# Nanobody edits against DNA polymerase III subunit psi

Target, DNA polymerase III subunit psi: MTSRRDWQLQQLGITQWSLRRPGALQGEIAISLPEHIRLVMVAETPPSLTEPLISDILRALAVTPDQVLQLTPERVAMLPQDSRCNSWRLGTEASLPLAGAQVSTPAFDELQTSAPARRALWQQICAHEHDFYPQHG

Starting nanobody, numbered sequentially like the target: QVQLVETGGGLVQAGGSLRLSCATSGFIFNALFVGWYRQAPGKERELVASIFLGGSTYYADSVKGRFTISRDNAKNTISLEMNSLKPDDTAVYYCNIVDLETGIESNWGQGTQVTVSS

This is the structural model for those sequences.
Amino acid sequence: MTSRRDWQLQQLGITQWSLRRPGALQGEIAISLPEHIRLVMVAETPPSLTEPLISDILRALAVTPDQVLQLTPERVAMLPQDSRCNSWRLGTEASLPLAGAQVSTPAFDELQTSAPARRALWQQICAHEHDFYPQHG
Amino acid sequence: QVQLVETGGGLVQAGGSLRLSCATSGFIFNALFVGWYRQAPGKERELVASIFLGGSTYYADSVKGRFTISRDNAKNTISLEMNSLKPDDTAVYYCNIVDLETGIESNWGQGTQVTVSS
Repeated sequence: MTSRRDWQLQQLGITQWSLRRPGALQGEIAISLPEHIRLVMVAETPPSLTEPLISDILRALAVTPDQVLQLTPERVAMLPQDSRCNSWRLGTEASLPLAGAQVSTPAFDELQTSAPARRALWQQICAHEHDFYPQHG
Repeated sequence: QVQLVETGGGLVQAGGSLRLSCATSGFIFNALFVGWYRQAPGKERELVASIFLGGSTYYADSVKGRFTISRDNAKNTISLEMNSLKPDDTAVYYCNIVDLETGIESNWGQGTQVTVSS
């Protein structure tokens, strides 16, 4: 089932099946959320997951880089309505069709230099601790 | 940036116990989040336990029921009590905090080596 083209599309968080569904007509493109994803990061220009601030936050959330899906606001709107995943908007107020915790910060450049923004991020994480830190045996 | 000092590591046989401590002179009581992490050779540093300012705790599945994180405000210390240790727990253990005032995670210290022999 997976061709080289399908593999390339999966690296972008898009399955070929989703791109070819009839509901994709008129510029609507349905993408699916891979099962291993634990965080959807939404920004016009997503930061590198190797940036020290980002990697430290992910590690504190017990999320590995391969569990992060980075999407633009345009692309996140293409997720199915019943999608469930925690999400982090950076520098966008785009509405997210995601169940789970939704935290928001300024764009990454501002987040790096603004103590209030970083403090507000962590306070949002704390307010949604049950979503970020599920306590299941 | 303030560094935390980890102590209490050592060599222990499987099934044994260790108590790690993490201390600084000043601002653990202002931490929004405190995490204990570990890093085995050739692997990524991973969160094993954490505690929020409000007291809520988290444990990774691999350590749940065996490890206990606690904070002692009177001693300005954070501890990780490790019981029923397994060889897979062998790693350098680090503590890290998110400072309430800055929202920045502390610098990584040297860590404390835990070695569990079979």

All structures and changes in binding come from computational prediction, not measurement.

## Edits at Phe52 and Val98

With tyrosine in place of both Phe52 (CDR2) and Val98 (CDR3), predicted affinity falls sharply. Originally, Phe52 rests against target Ile125, Cys126, Glu129 and Tyr133, and Val98 against target Trp122. The larger, more polar replacements may fit poorly, but the variant yields no reliable structure.

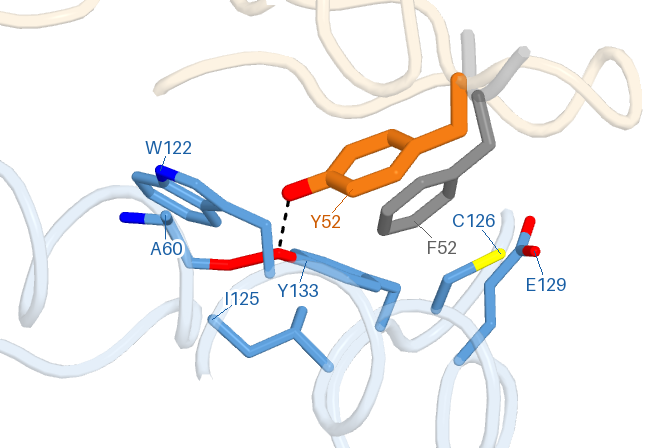
Tyrosine in place of Phe52 near target Cys126 and Tyr133, with old side chains gray, new ones orange and target residues blue. Only one of the repeated predictions is pictured each time, with dashes for its possible hydrogen bonds; the text counts only contacts that most of the models share.

## Edits at Phe33 and Phe52

Lysine in place of Phe33 (CDR1), with isoleucine in place of Phe52, is computed to be strongly unfavorable. Phe33 contacts target Ala60, Trp122 and Tyr133, a largely nonpolar patch where a charge could be costly. The variant's placement is uncertain.

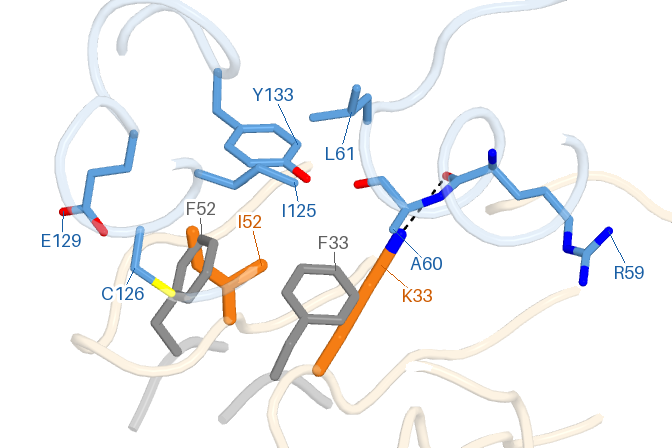
Lysine at 33 and isoleucine at 52 near target Ala60 and Tyr133.

## Edits at Leu100 and Gly103

Valine in place of Leu100 and glutamate in place of Gly103 are predicted to destabilize the complex greatly. Both original CDR3 residues only graze target Arg119, with Gly103 also near target Arg118 and Trp122. No dependable arrangement emerges; the loop may need glycine's flexibility.

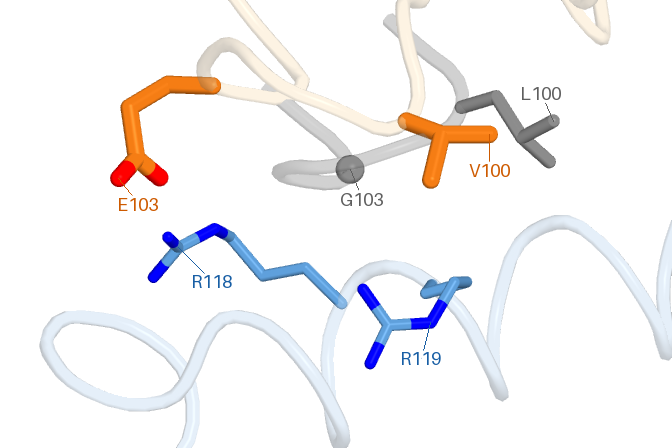
Valine at 100 and glutamate at 103, overlaid on the earlier pose near target Arg118 and Arg119.

## Edits at Ser56 and Thr102

Predicted affinity drops steeply with histidine in place of Ser56 (CDR2) and tryptophan in place of Thr102 (CDR3). Ser56 hydrogen-bonds to target Glu129, and the Thr102 backbone to target Arg118. Bulky rings could disturb either bond, though the binding geometry is unresolved.

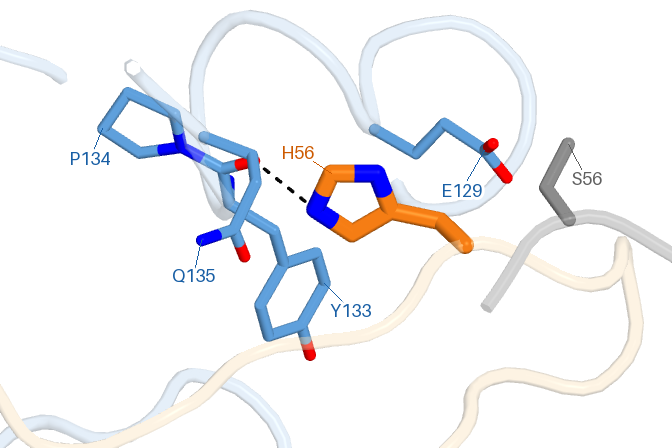
Histidine in place of Ser56 near target Glu129 and Tyr133.

## Edits at Leu32 and Phe33

Glycine in place of Leu32 and alanine in place of Phe33 are computed to be highly unfavorable. Leu32 only brushes the target, but shrinking both CDR1 residues probably leaves target Trp122 and Tyr133 poorly covered. The model cannot place this variant confidently.

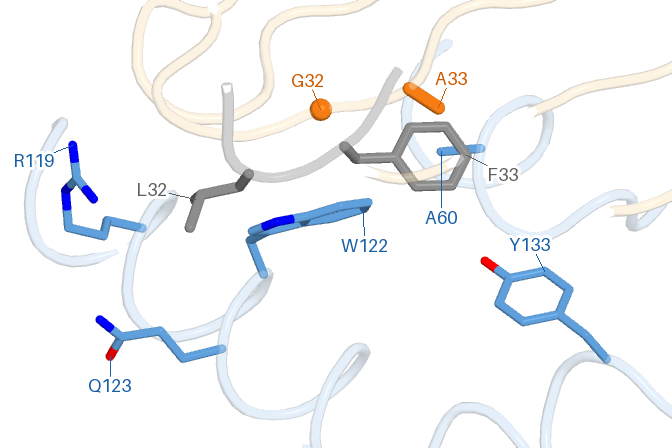
Glycine at 32 and alanine at 33 near target Trp122 and Tyr133.

## Edits at Leu32 and Ile104

Alanine in place of Leu32 and arginine in place of Ile104 (CDR3) are predicted to stabilize the complex. Ala32 settles against target Trp122. Arg104 retains isoleucine's contact with target Arg118 despite their like charges, reaches target Leu53 and hydrogen-bonds to the backbone of target Gln112.

CDR2 gains hydrogen bonds to target Glu129 and Tyr133, while Phe33 and the framework lose some packing, suggesting a shifted fit. This variant becomes the current lead.

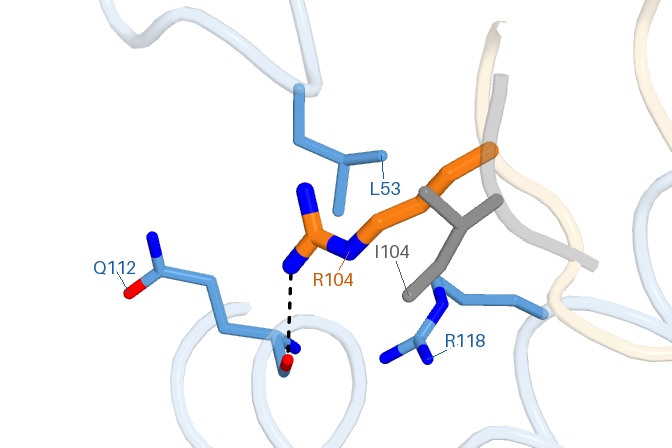
Arginine in place of Ile104 near target Leu53, Gln112 and Arg118.

## Edits at Phe33 and Thr57

With leucine in place of Phe33 and isoleucine in place of Thr57 (CDR2), predicted affinity rises. Leu33 keeps target Trp122 and trades target Ala60 for Tyr133, while Ile57 loses threonine's marginal contact. Phe52 now reaches target Phe132, although Gly103 and Glu105 each lose a contact. The smaller leucine may let the aromatic patch sit closer. Both edits join the current lead.

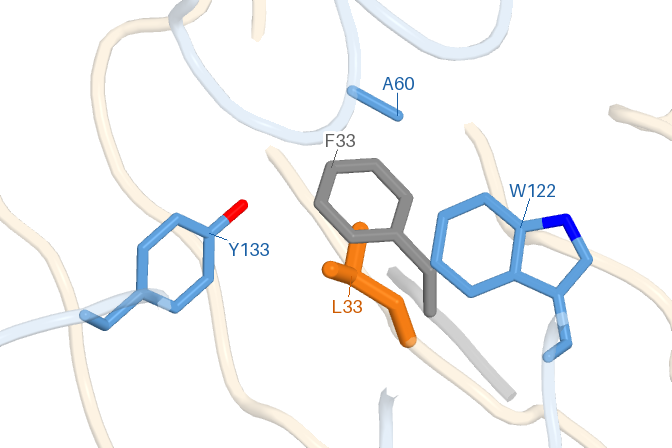
Leucine in place of Phe33 near target Ala60, Trp122 and Tyr133.

## Edits at Phe52 and Tyr58

Lysine in place of Phe52 and methionine in place of Tyr58 are predicted to destabilize the complex severely. Both CDR2 rings lie against target Tyr133, and Tyr58 also meets target Ala62. Removing them while adding charge may spoil this packing, but no trustworthy structure results.

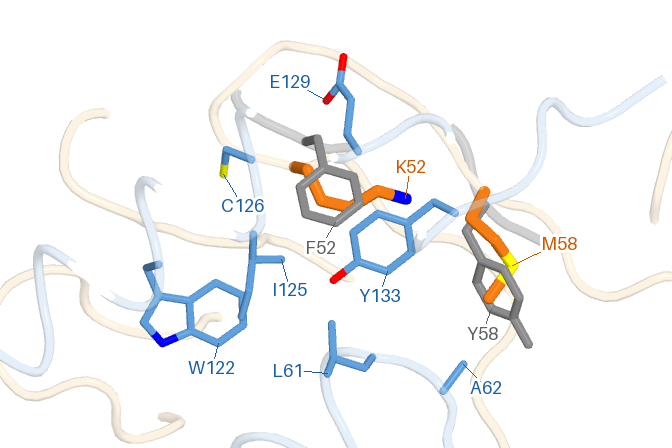
Lysine at 52 and methionine at 58 near target Ala62 and Tyr133.

## Edits at Ser50 and Ser56

Tyrosine in place of Ser50 (CDR2), with arginine in place of Ser56, is computed to be very unfavorable. Arg56 gains a salt bridge to target Glu129 and a hydrogen bond to target His130. Tyr50 touches target Tyr133 without serine's hydrogen bond, and Ala32, Leu33 and Phe52 each lose a hydrophobic contact. The added bulk may displace the central packing.

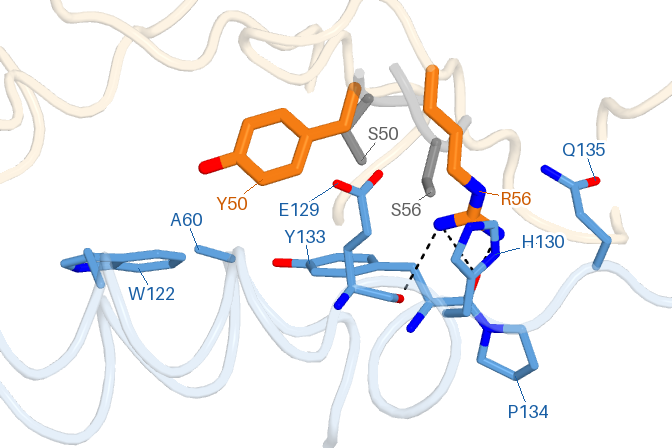
Tyrosine at 50 and arginine at 56 near target Glu129, His130 and Tyr133.

## Edits at Gly54 and Gly103

Arginine in place of Gly54 (CDR2) and aspartate in place of Gly103 bring a large fall in predicted affinity. The Gly54 backbone hydrogen-bonds to target Glu129, and Gly103 lies near target Arg118. The new charges look complementary, yet docking is uncertain, perhaps because these loops depend on glycine.

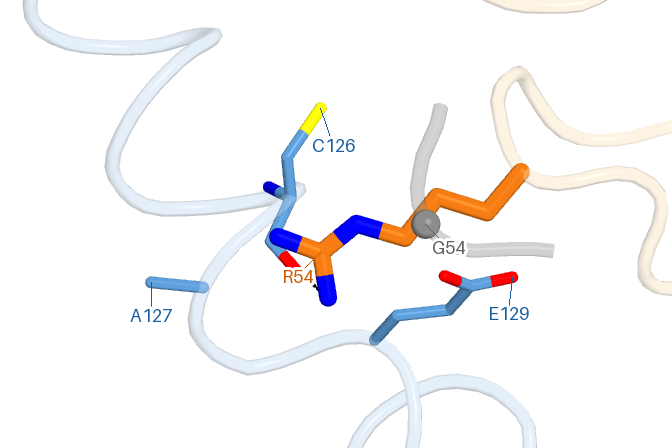
Arginine in place of Gly54 near target Cys126 and Glu129.

## Edits at Ala32 and Thr102

Leucine in place of Ala32 and serine in place of Thr102 are predicted to destabilize the complex substantially. Both positions keep their partners, target Trp122 and Arg118 respectively. However, Leu33 and Ser50 lose contacts with target Tyr133, and Phe52 leaves target Phe132. Despite gains elsewhere, the restored leucine may hold this patch away.

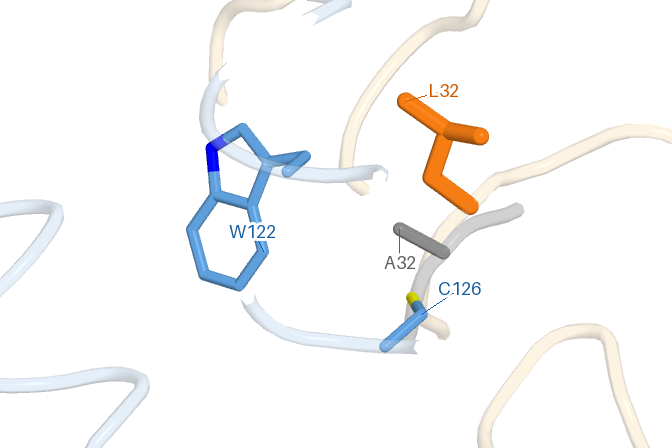
Leucine in place of Ala32 near target Trp122 and Cys126.

## Edits at Ser50 and Leu53

Predicted affinity falls far with threonine in place of Ser50 and tyrosine in place of binder Leu53 (CDR2). Tyr53 meets target Cys126 more fully than leucine does, but Thr50 loses serine's hold on target Tyr133, and Phe52 loses target Phe132. Either larger side chain could be shifting the loop.

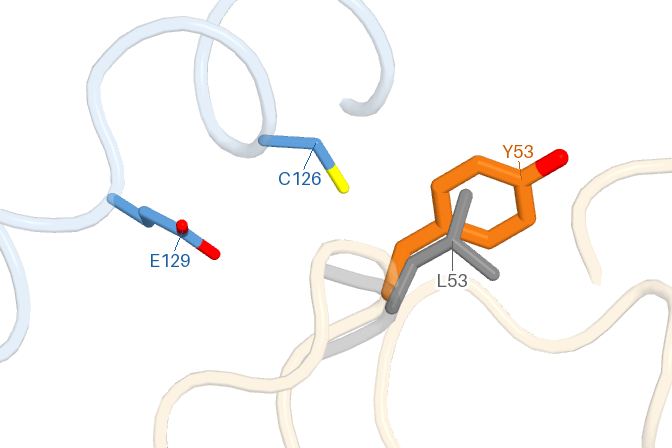
Tyrosine in place of binder Leu53 near target Cys126 and Glu129.

## Edits at Leu33 and Arg104

Tyrosine in place of Leu33 and serine in place of Arg104 are computed to be markedly unfavorable. Tyr33 exchanges target Trp122 and Tyr133 for Ala60, probably a poorer hydrophobic contact. Ser104 hydrogen-bonds to target Arg118 but no longer reaches target Gln112, and Glu105 loses its salt bridge to target Arg59.

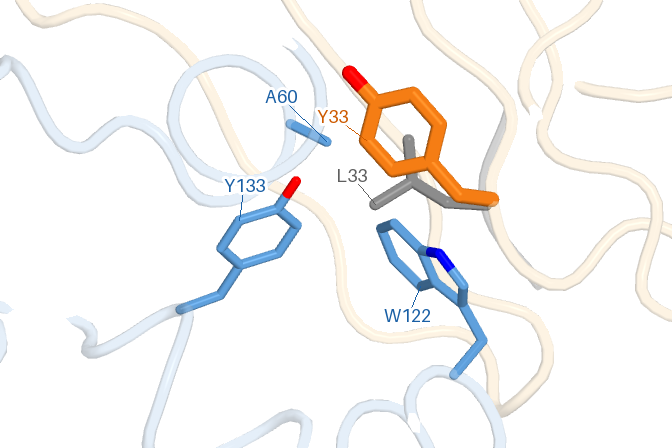
Tyrosine in place of Leu33 near target Ala60, Trp122 and Tyr133.

## Edits at Leu100 and Thr102

Isoleucine in place of Leu100 and asparagine in place of Thr102 leave predicted affinity essentially unchanged. Ile100 firms up a glancing contact with target Trp122, and Asn102 preserves the backbone bond to target Arg118. Glu101 and Gly103 also gain polar contacts, so the contacts do not explain the flat result. The current lead stands.

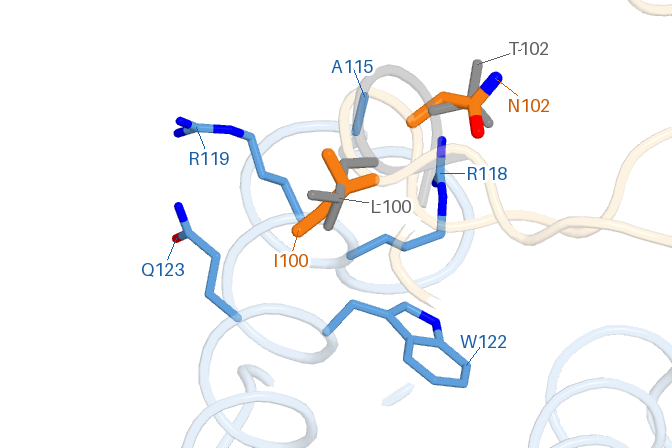
Isoleucine at 100 and asparagine at 102 near target Arg118 and Trp122.

## Edits at Gly103 and Arg104

Proline in place of Gly103 and serine in place of Arg104 are predicted to destabilize the complex heavily. Proline restricts the backbone, and serine lacks arginine's reach toward target Gln112. Either could matter, since the variant has no well-defined position.

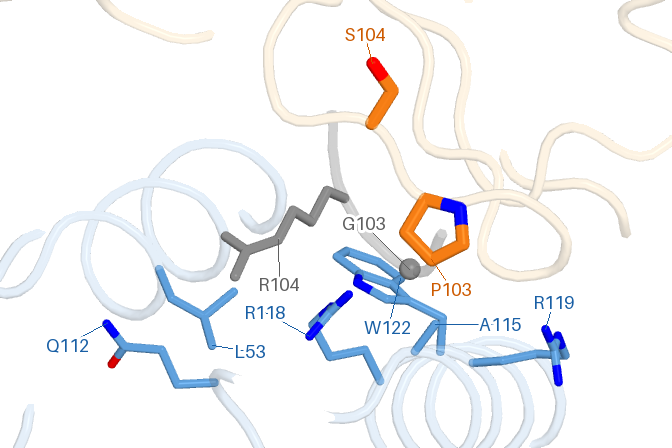
Proline at 103 and serine at 104, overlaid on the earlier pose near target Gln112 and Arg118.

## Edits at Ser50 and Phe52

Alanine in place of Ser50 and methionine in place of Phe52 are computed to be favorable. Ala50 gives up the hydrogen bond to target Tyr133, which therefore appears dispensable. Met52 keeps target Cys126, Glu129 and Tyr133 but loses target Ile125 and Phe132, while Arg104 regains target Leu53. The contacts do not clearly explain the gain, though flexible, nonpolar methionine may fit with less strain. Both edits are kept.

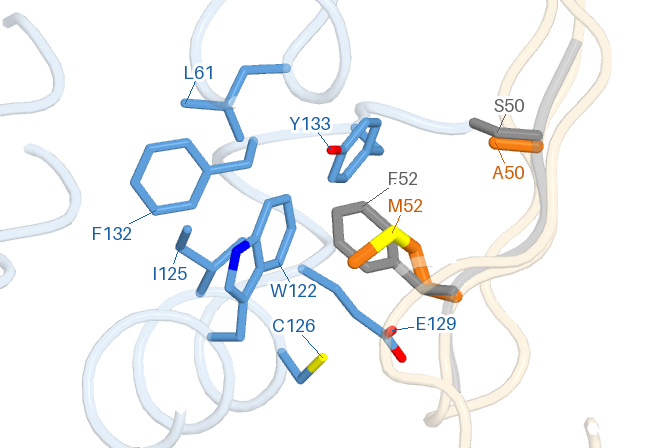
Alanine at 50 and methionine at 52 near target Cys126, Glu129 and Tyr133.

## The final design

The best design carries Ala32, Leu33, Ala50, Met52, Ile57 and Arg104. Its interface is modelled confidently, with predicted affinity far above the starting nanobody's.

Final sequence: QVQLVETGGGLVQAGGSLRLSCATSGFIFNAALVGWYRQAPGKERELVAAIMLGGSIYYADSVKGRFTISRDNAKNTISLEMNSLKPDDTAVYYCNIVDLETGRESNWGQGTQVTVSS

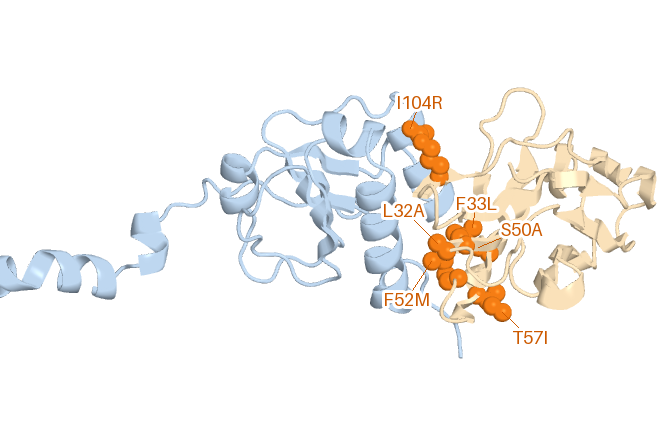
The final complex, with the target pale blue, the binder pale orange and changed side chains as orange spheres.

## What the target wants

Because edits come in pairs, individual preferences are inferences. The predictions favor nonpolar packing around target Trp122, Cys126 and Tyr133: alanine at binder position 32, leucine at 33 and methionine at 52, supported by Val98, Tyr58 and a small residue at 50.

Around that patch, they favor keeping binder Gly54 and Ser56 bonded to target Glu129, the CDR3 backbone bonded to target Arg118 and Arg119, and binder Glu105 paired with target Arg59. Arginine's long side chain appears to suit position 104, against target Leu53 and Arg118.

They disfavor lysine or tyrosine at 33 and 52, added bulk at 50 and 56, and replacing Gly54 or Gly103. Extra polar contacts do not by themselves raise predicted affinity.